Researcher: Let's set out the pieces first. The target is a polymerase nucleotidyl transferase domain-containing protein from Rhodospirillales, possibly one domain of it.

Target sequence: MRATVPPDLLDSVVAFFQPQRVILFGSRARGDDGADSDVDLLVVVDDDTPAEKVTLQAGYESRRSYRKAVDVIPVRDSVFRKKRNIVGTLSFSAAHDGVVVYERS

The binder is a 77-residue minibinder.

Starting design: SKTYRIYADGELVVRIEVRDGVIEIFDYAPLSMPVRRFLKRIDTADDVEEMESLLEDLIEYMKKHISKDIELEVEEN

Modelled complex:
């Protein structure tokens, strides 16, 4: 509940993806962040988002000026909706333990 | 359903199961950060075709950086 994302990181990710929402999940969202914890951001994008923006490279590019360990993982809205109630998936973790840090108005 | 098993030096390190279009990933060994990132992207793949493309990339990465003895086993049930 005190999970936060540096504003410059969040701004960069939002500007890059123009997403529906950004969800902080994983150990940072649970407050279980030890020495090895990463910032995990699930970036829910429109289904018509170009394929090159739904990639590991795109995730890296969206935060390339941020030097700390961070994973930015884009996911299409339809995939997120399909998997949000399936235990063991990233979408489940984000939907049930995550913190929405950005949402398109 | 379909099961994909990755072996490194003869030992199972990752198993991916696909059932009803849902991808579940199981790890059996400590994995480097780049490998874990590949698996996170595989978890969010649009469909099995994309997952299999990402899996090919992961295998190539592992052969280059982890071990020359990387094997992928595919089983259909």
């Amino acid at each position: 509940m005190r999970a936060t994302v540096p504003p410059d990181l969040l701004d960069s990710v939002v500007a890059f993806f123009q997403p529906q929402r950004v969800i902080l999940f994983g150990s940072r969202a649970r407050g279980d962040d030890g020495a090895d914890s990463d910032v995990d951001l699930l970036v829910v994008v429109d289904d018509d988002t170009p394929a090159e923006k739904v990639t590991l490279q795109a995730g890296y590019e969206s935060r390339r000026s941020y030097r700390k360990a961070v994973d930015v993982i884009p996911v299409r809205d339809s995939v997120f909706r399909k998997k949000r109630n399936i235990v063991g998936t990233l979408s489940f973790s984000a939907a049930h333990d995550g913190v929405v840090v950005y949402e398109r108005s | 359903s379909k099961t994909y098993r990755i072996y490194a030096d003869g030992e199972l390190v990752v198993r991916i199961e696909v059932r009803d279009g849902v991808i579940e990933i199981f790890d059996y060994a400590p994995l480097s950060m780049p490998v874990r990132r590949f698996l996170k992207r595989i978890d969010t793949a649009d469909d099995v075709e994309e997952m299999e493309s990402l899996l090919e990339d992961l295998i190539e990465y592992m052969k280059k950086h982890i071990s020359k003895d990387i094997e992928l086993e595919v089983e259909e049930n």

How does it sit?

Modeller: Mostly through its helix 1, with strand 3 alongside. On that helix, the binder's Arg37 and Lys40 form salt bridges with the target's Asp71, and Lys40 also reaches Asp40. Phe38 and Arg41 lie against Leu56, Thr44 against Ile73 and Val75. Asp43 pairs with Lys83 and hydrogen-bonds to the backbone of Leu90. Just past the helix, Asp46 forms a salt bridge with Arg76. On strand 3, Val22 touches Ile86, and the backbone of Ile23 hydrogen-bonds to Lys83.

Researcher: How firmly is any of this known?

Modeller: The structures and the outcomes alike are computed; nothing here has been measured at the bench.

Researcher: Trial 1 is Arg37Gly, on helix 1. What happens?

Modeller: This mutation is predicted to be damaging, so the starting design remains the incumbent. Arg37 has a salt bridge with Asp71, though it also sits near the like-charged Arg63. Gly37 keeps only a faint touch on Leu56, and Thr44 loses Ile73. Probably the missing positive charge opposite Asp71 matters more than the relief from Arg63.

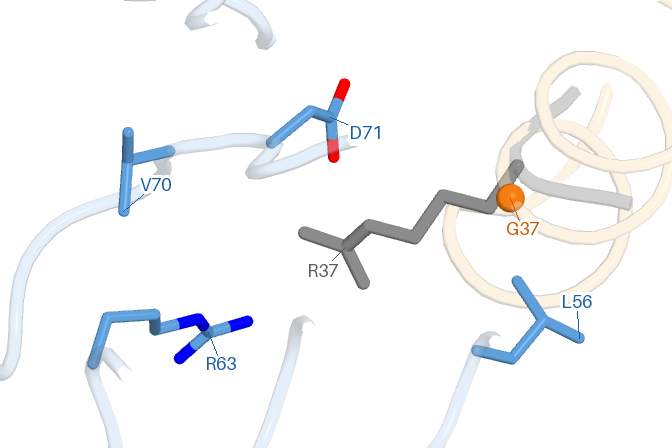
Arg37Gly, with the old side chain in gray, the new residue in orange and the target's Leu56, Arg63, Val70 and Asp71 in blue. Each close-up shows one of several predicted models, with close polar atoms joined by dashes; the description keeps to bonds found in a majority of the models.

Researcher: Trial 2 is Thr44Ile, one helical turn or so further along.

Modeller: Strongly damaging, by prediction, and it is dropped. Thr44 rests on Ile73 and Val75. With Ile44 the model no longer settles on a way of docking, so there are no new contacts to read. Isoleucine is greasier, which should suit those neighbors, so its extra bulk is the likelier problem.

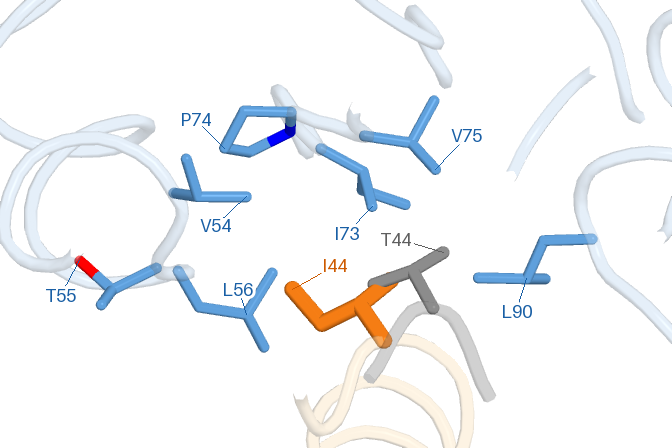
Thr44Ile beside the target's Ile73, Pro74, Val75 and Leu90.

Researcher: Trial 3 puts a charge at the same place: Thr44Glu.

Modeller: The prediction is again strongly damaging, and the incumbent stands. The same contacts with Ile73 and Val75 are at stake, and again no reliable docked arrangement emerges. Glutamate is both larger than threonine and charged, a poor match, it seems, for two hydrophobic side chains.

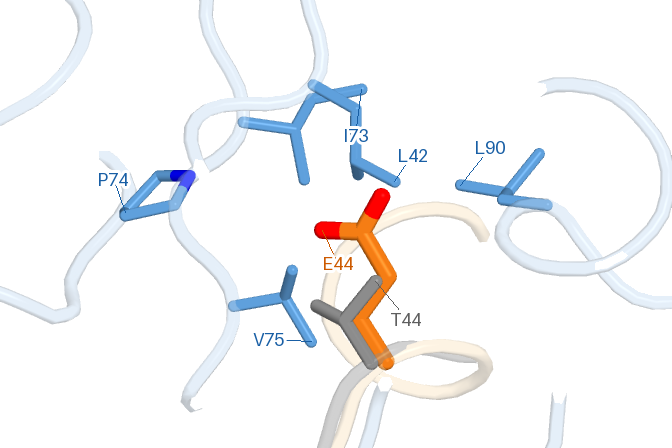
Thr44Glu, laid onto the earlier design's pose, near the target's Ile73, Pro74, Val75 and Leu90.

Researcher: Trial 4 is Asp43His, the neighboring helix position.

Modeller: That is predicted to be strongly damaging, and Asp43 stays. Asp43 does several jobs: a salt bridge and a backbone hydrogen bond to Lys83, a side-chain hydrogen bond to the backbone of Leu90, and contact with Thr89 and Leu90. With His43 the predicted docking becomes unreliable. Histidine cannot supply the negative charge that Lys83 pairs with, which may be the main loss.

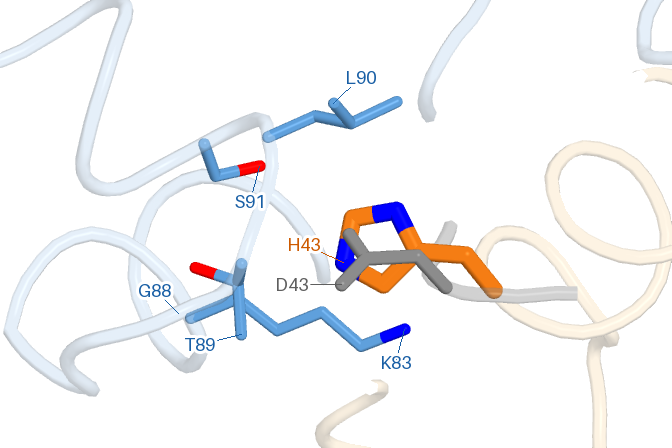
Asp43His, with the target's Lys83, Thr89 and Leu90 among the residues drawn.

Researcher: Trial 5 combines three mutations: Val22Trp/Met33Arg/Asp43Leu.

Modeller: Together they are predicted to be strongly damaging, and none is kept. Val22 sits on Ile86, Met33 only grazes Asp38, and Asp43 holds Lys83 and Leu90 as before. The triple variant has no dependable pose. Asp43Leu removes the charge facing Lys83, a plausible contributor, but the trial cannot divide the blame.

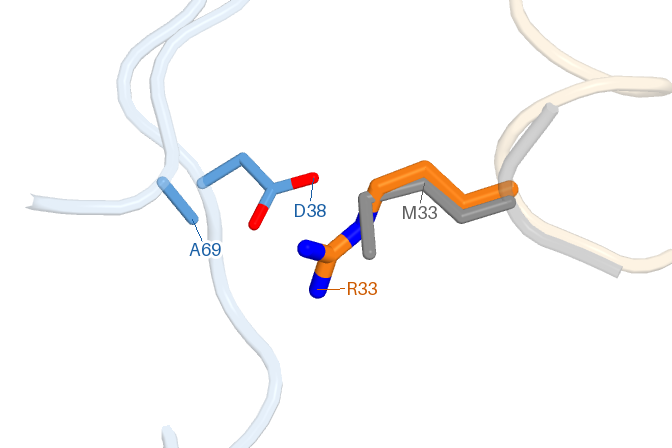
Met33Arg, laid onto the earlier design's pose, with the target's Asp38 and Ala69.

Researcher: Trial 6 is another triple: Ile23His/Arg37Pro/Glu50Leu.

Modeller: Also strongly damaging in the predictions; the starting design is still the incumbent. Ile23 contributes a backbone hydrogen bond to Lys83, Arg37 the salt bridge with Asp71, and Glu50, on helix 2, a marginal touch on Val54. The model finds no trustworthy docking for the variant. Losing the charge at position 37 may contribute, but the three effects cannot be separated.

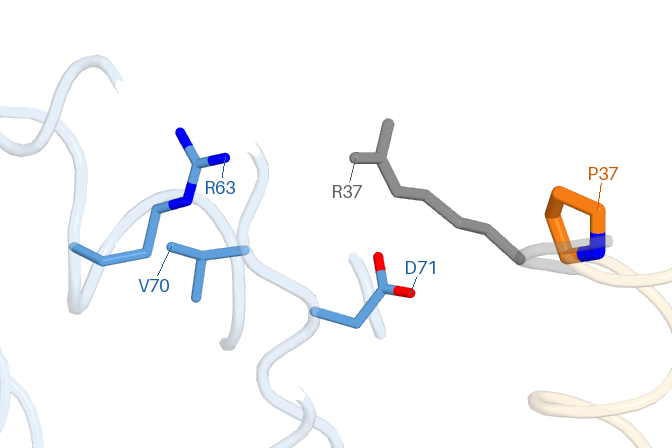
Arg37Pro, with the target's Arg63, Val70 and Asp71.

Researcher: Trial 7 is Val22Ile/Arg41Met/Ala45Leu.

Modeller: Advantageous, according to the predictions, so all three are carried forward in a new incumbent. Ile22 keeps Ile86 and adds Lys82. Arg41 had contacted Val54 and Leu56, with a hydrogen bond to the backbone of Val54; Met41 covers Val54, Thr55, Leu56 and Pro74. Ala45 had only brushed Val79, and Leu45 has no lasting contact. Elsewhere, Arg37 gains Leu56, Thr44 a hydrogen bond to the backbone of Pro74, and Asp46 contact with Val79, while the salt bridges from Asp43 to Lys83 and from Asp46 to Arg76 disappear. Broader nonpolar contact may outweigh those losses, though no single mutation can claim the gain.

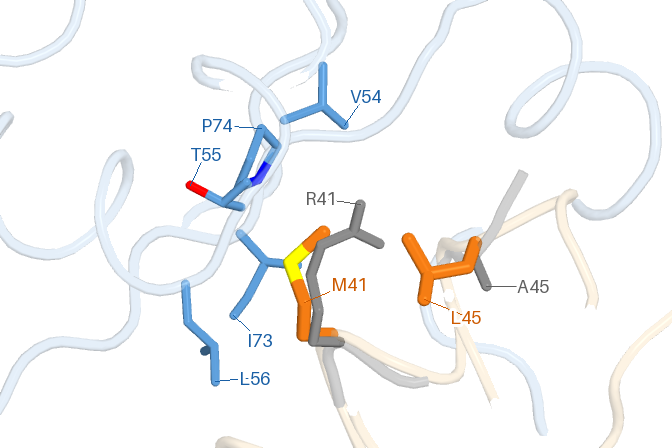
Arg41Met and Ala45Leu, with the target's Val54, Thr55, Leu56, Ile73 and Pro74.

Researcher: Trial 8, on that new incumbent, is Lys40Phe.

Modeller: Predicted to be damaging, so Lys40 stays. It forms salt bridges with Asp40 and Asp71 while its chain lies along Ile73 and Leu90. Phe40 retains both hydrophobic neighbors and adds Phe25, but it has no charge to offer the two aspartates. That lost pairing is the likely cost.

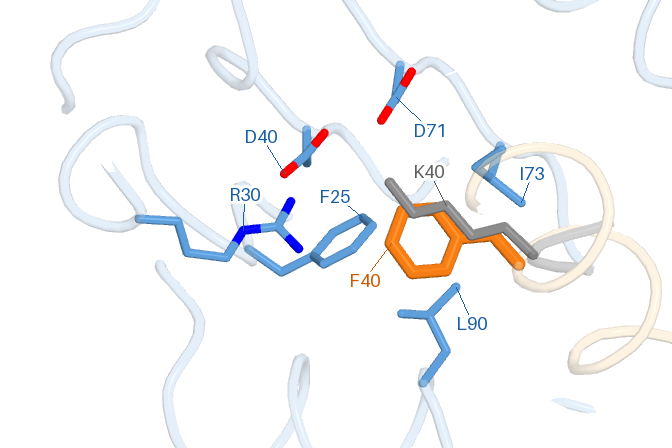
Lys40Phe, with the target's Phe25, Asp40, Asp71, Ile73 and Leu90.

Researcher: Trial 9 returns to position 44 with Thr44Ala.

Modeller: The mutation is predicted to be advantageous and joins the incumbent. Thr44 touches Ile73 and Val75 and hydrogen-bonds to the backbone of Pro74. Ala44 keeps only Val75, yet the salt bridge between Asp43 and Lys83 returns. Perhaps the smaller side chain lets the helix sit more comfortably here.

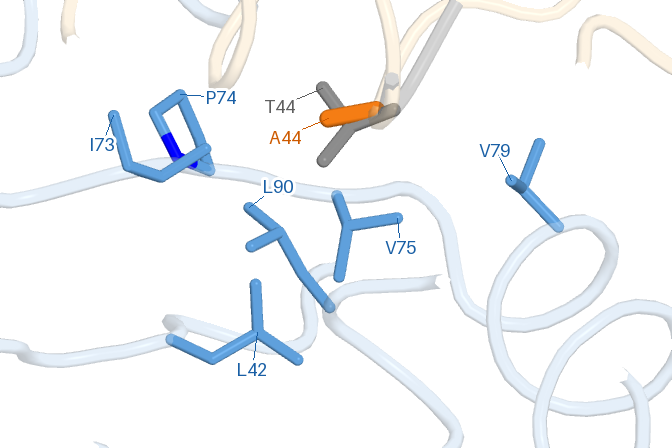
Thr44Ala, with the target's Ile73, Pro74, Val75 and Leu90.

Researcher: Trial 10 is Ile25Val/Met41Trp/Ala44Val.

Modeller: As a set, strongly damaging by prediction; the incumbent keeps Ile25, Met41 and Ala44. Ile25 had no steady contact, and Val25 merely grazes Gly88. Trp41 holds Leu56 alone of Met41's four neighbors. Val44 regains Ile73 beside Val75. The whole pose shifts, costing Arg37 and Phe38 their contact with Leu56 and Asp43 its salt bridge with Lys83. Added bulk on helix 1 could be forcing the shift, but which mutation does so is unresolved.

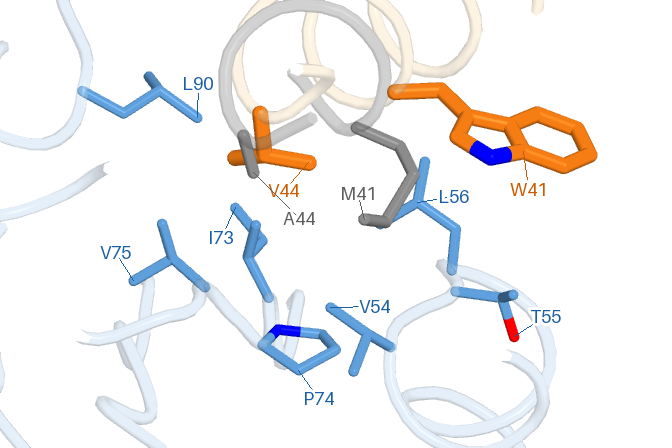
Met41Trp and Ala44Val, with the target's Val54, Leu56, Ile73, Pro74 and Val75.

Researcher: Trial 11 moves to the loop after helix 1: Asp46Thr.

Modeller: Strongly damaging, the model predicts, and Asp46 remains. In the incumbent its one listed contact is with Val79. With Thr46 the docking is no longer predicted with any assurance. So modest a contact doesn't explain so large an effect, and the cause stays open.

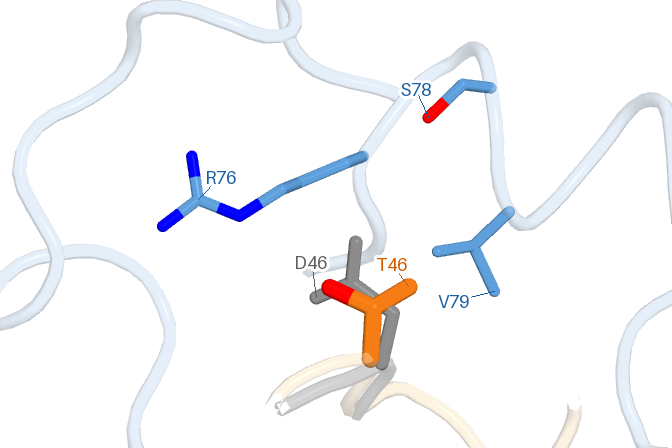
Asp46Thr, with the target's Arg76, Ser78 and Val79.

Researcher: Trial 12 is Lys40His/Met41Val/Glu50Trp.

Modeller: The combination is predicted to be strongly damaging and is not adopted. Lys40 brings its salt bridges with Asp40 and Asp71, Met41 its spread over Val54, Thr55, Leu56 and Pro74, and Glu50 a slight touch on Ala51. No believable pose comes back for the variant. Valine is shorter than methionine and probably covers less of that surface, but the other two changes may matter as much.

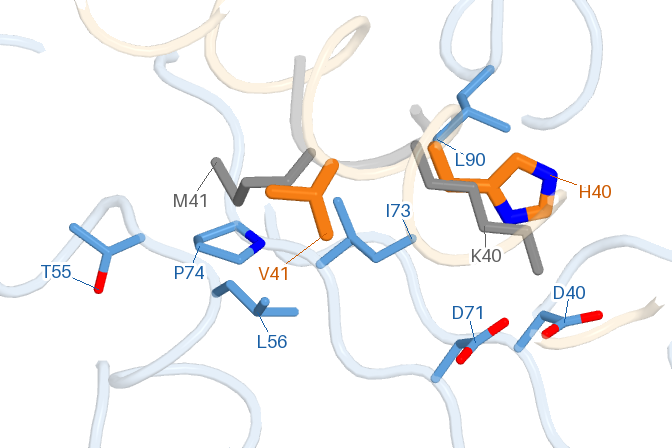
Lys40His and Met41Val, with the target's Asp40, Leu56, Asp71, Ile73 and Pro74.

Researcher: Trial 13 is Ala44Ile, now in the improved background.

Modeller: It is predicted to be strongly damaging here too, so Ala44 is retained. Ala44 rests on Val75; Ile44 reaches both Val54 and Val75. In exchange, Phe38 comes off Leu56 and Met41 off Val54. The likely reading is that a larger side chain at 44 crowds out its neighbors.

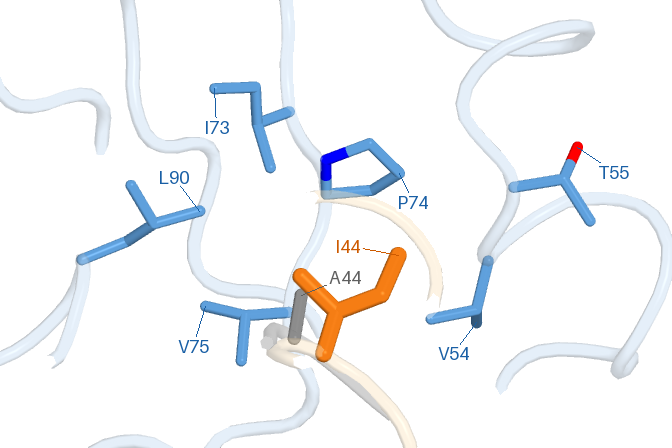
Ala44Ile, with the target's Val54, Ile73, Pro74 and Val75.

Researcher: Trial 14 is Met41Leu/Asp47Pro/His65Asn.

Modeller: Strongly damaging in prediction, and all three are set aside. Leu41 keeps Thr55 and Leu56 but gives up Val54 and Pro74. Positions 47 and 65 have no steady target contact before or after. Asp46 gains a salt bridge with Lys82, while Arg37 leaves Leu56 and ends up near the like-charged Arg63. Reduced coverage by Leu41 may be part of it, though Asp47Pro could also act through the binder's own fold.

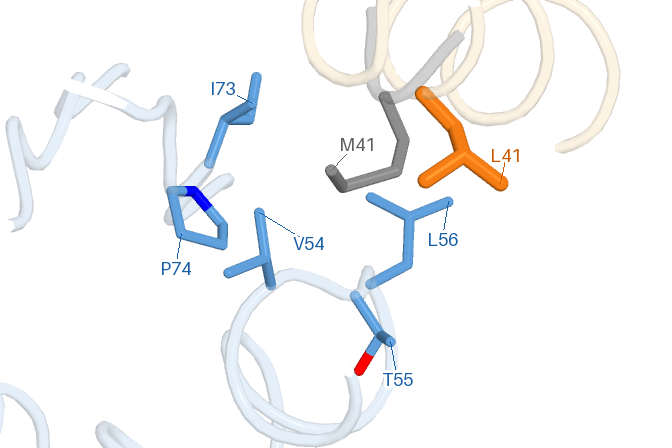
Met41Leu from the triple mutant, with the target's Val54, Thr55, Leu56 and Pro74.

Researcher: Trial 15 tests Met41Trp by itself.

Modeller: On its own it is predicted to be strongly damaging, and Met41 stays. Trp41 exchanges Val54 and Thr55 for Val72 and Ile73, keeping Leu56 and Pro74. Asp46 gains a salt bridge with Arg76, and the binder's Leu54 reaches the target's Leu56. Against that, Arg37 and Phe38 lose Leu56, and Ala44 loses Val75. The large ring system is probably displacing its neighbors.

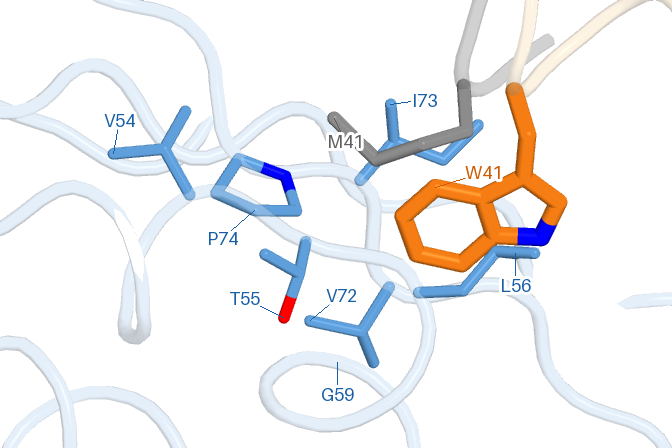
Met41Trp, with the target's Val54, Leu56, Val72, Ile73 and Pro74.

Researcher: Trial 16 tests Met41Leu, likewise alone.

Modeller: Strongly damaging once more in the predictions, so the incumbent is unchanged. Leu41 keeps Thr55, Leu56 and Pro74 but loses Val54. Arg37 leaves Leu56 and comes near Arg63, and Asp43 loses its salt bridge with Lys83. Leucine is as nonpolar as methionine, so the difference presumably lies in shape and reach. It also shows that this mutation could hurt trial 14 without help from the other two.

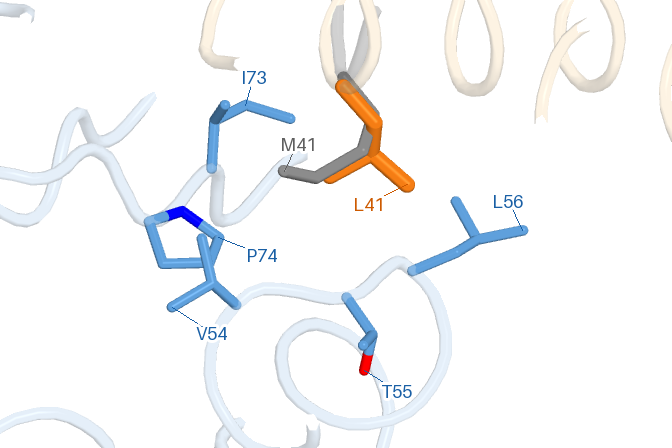
Met41Leu as a single mutation, with the target's Val54, Thr55, Leu56 and Pro74.

Researcher: Trial 17 is Asp46Asn.

Modeller: Here the prediction is advantageous, and Asn46 enters the incumbent. Asp46 touches only Val79. Asn46 keeps that contact and adds Lys83, including a hydrogen bond to it. The amide is uncharged but still polar, which may be enough to serve Lys83.

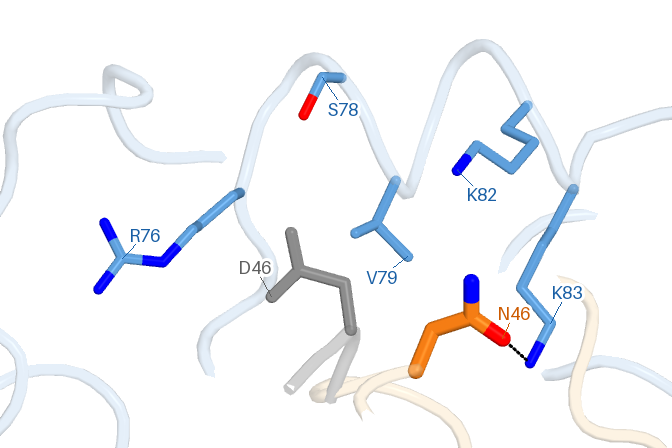
Asp46Asn, with the target's Val79, Lys82 and Lys83.

Researcher: Where does that leave the design?

Modeller: With the best design of the series, predicted to be strongly advantageous over the start. It carries Val22Ile, Arg41Met, Thr44Ala, Ala45Leu and Asp46Asn.

Final design: SKTYRIYADGELVVRIEVRDGIIEIFDYAPLSMPVRRFLKMIDALNDVEEMESLLEDLIEYMKKHISKDIELEVEEN

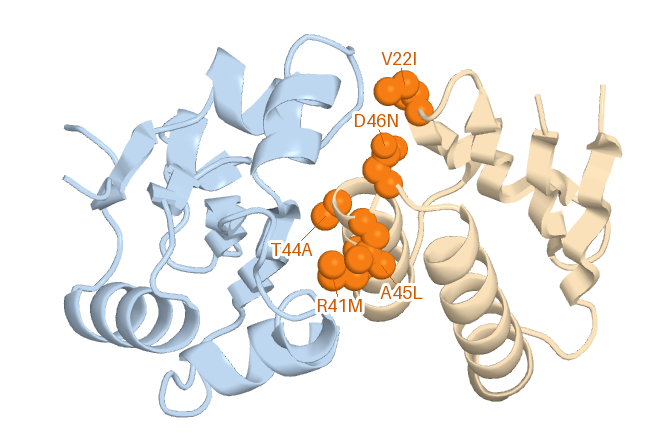
The whole final complex, with the target in pale blue, the binder in pale orange and the side chains that differ from the start as orange spheres.

Researcher: So what does this target want from a binder?

Modeller: The predictions favor a helix that mixes charge with close-fitting nonpolar contact. Facing Asp40 and Asp71, they favor positive side chains: Lys40, where phenylalanine is damaging, and Arg37, where glycine is. Facing Lys83, they favor an acid at 43; histidine alone is strongly damaging there.

Between those charges, the fit looks tight. Position 41 favors methionine over Val54, Thr55, Leu56 and Pro74. Leucine and tryptophan each fail alone in the predictions, while valine was seen only in a combination. Its advantage over the original arginine also rests on a combined trial. Position 44 favors alanine against Val75: threonine is serviceable, but isoleucine is strongly damaging in both backgrounds, as is glutamate in the one tried. Phe38 on Leu56 was never mutated, but that contact vanishes in several of the damaging variants.

At 46, asparagine is favored near Val79 and Lys83, and threonine is to be avoided for reasons the contacts don't reveal. On strand 3, Ile22 against Lys82 and Ile86 looks suitable, and Ile23's backbone bond to Lys83 seems worth keeping, but both positions were changed only in company, so that advice is tentative.

The predictions warn most clearly against adding bulk at 44, reshaping 41, or giving up the charges that meet Asp40, Asp71 and Lys83.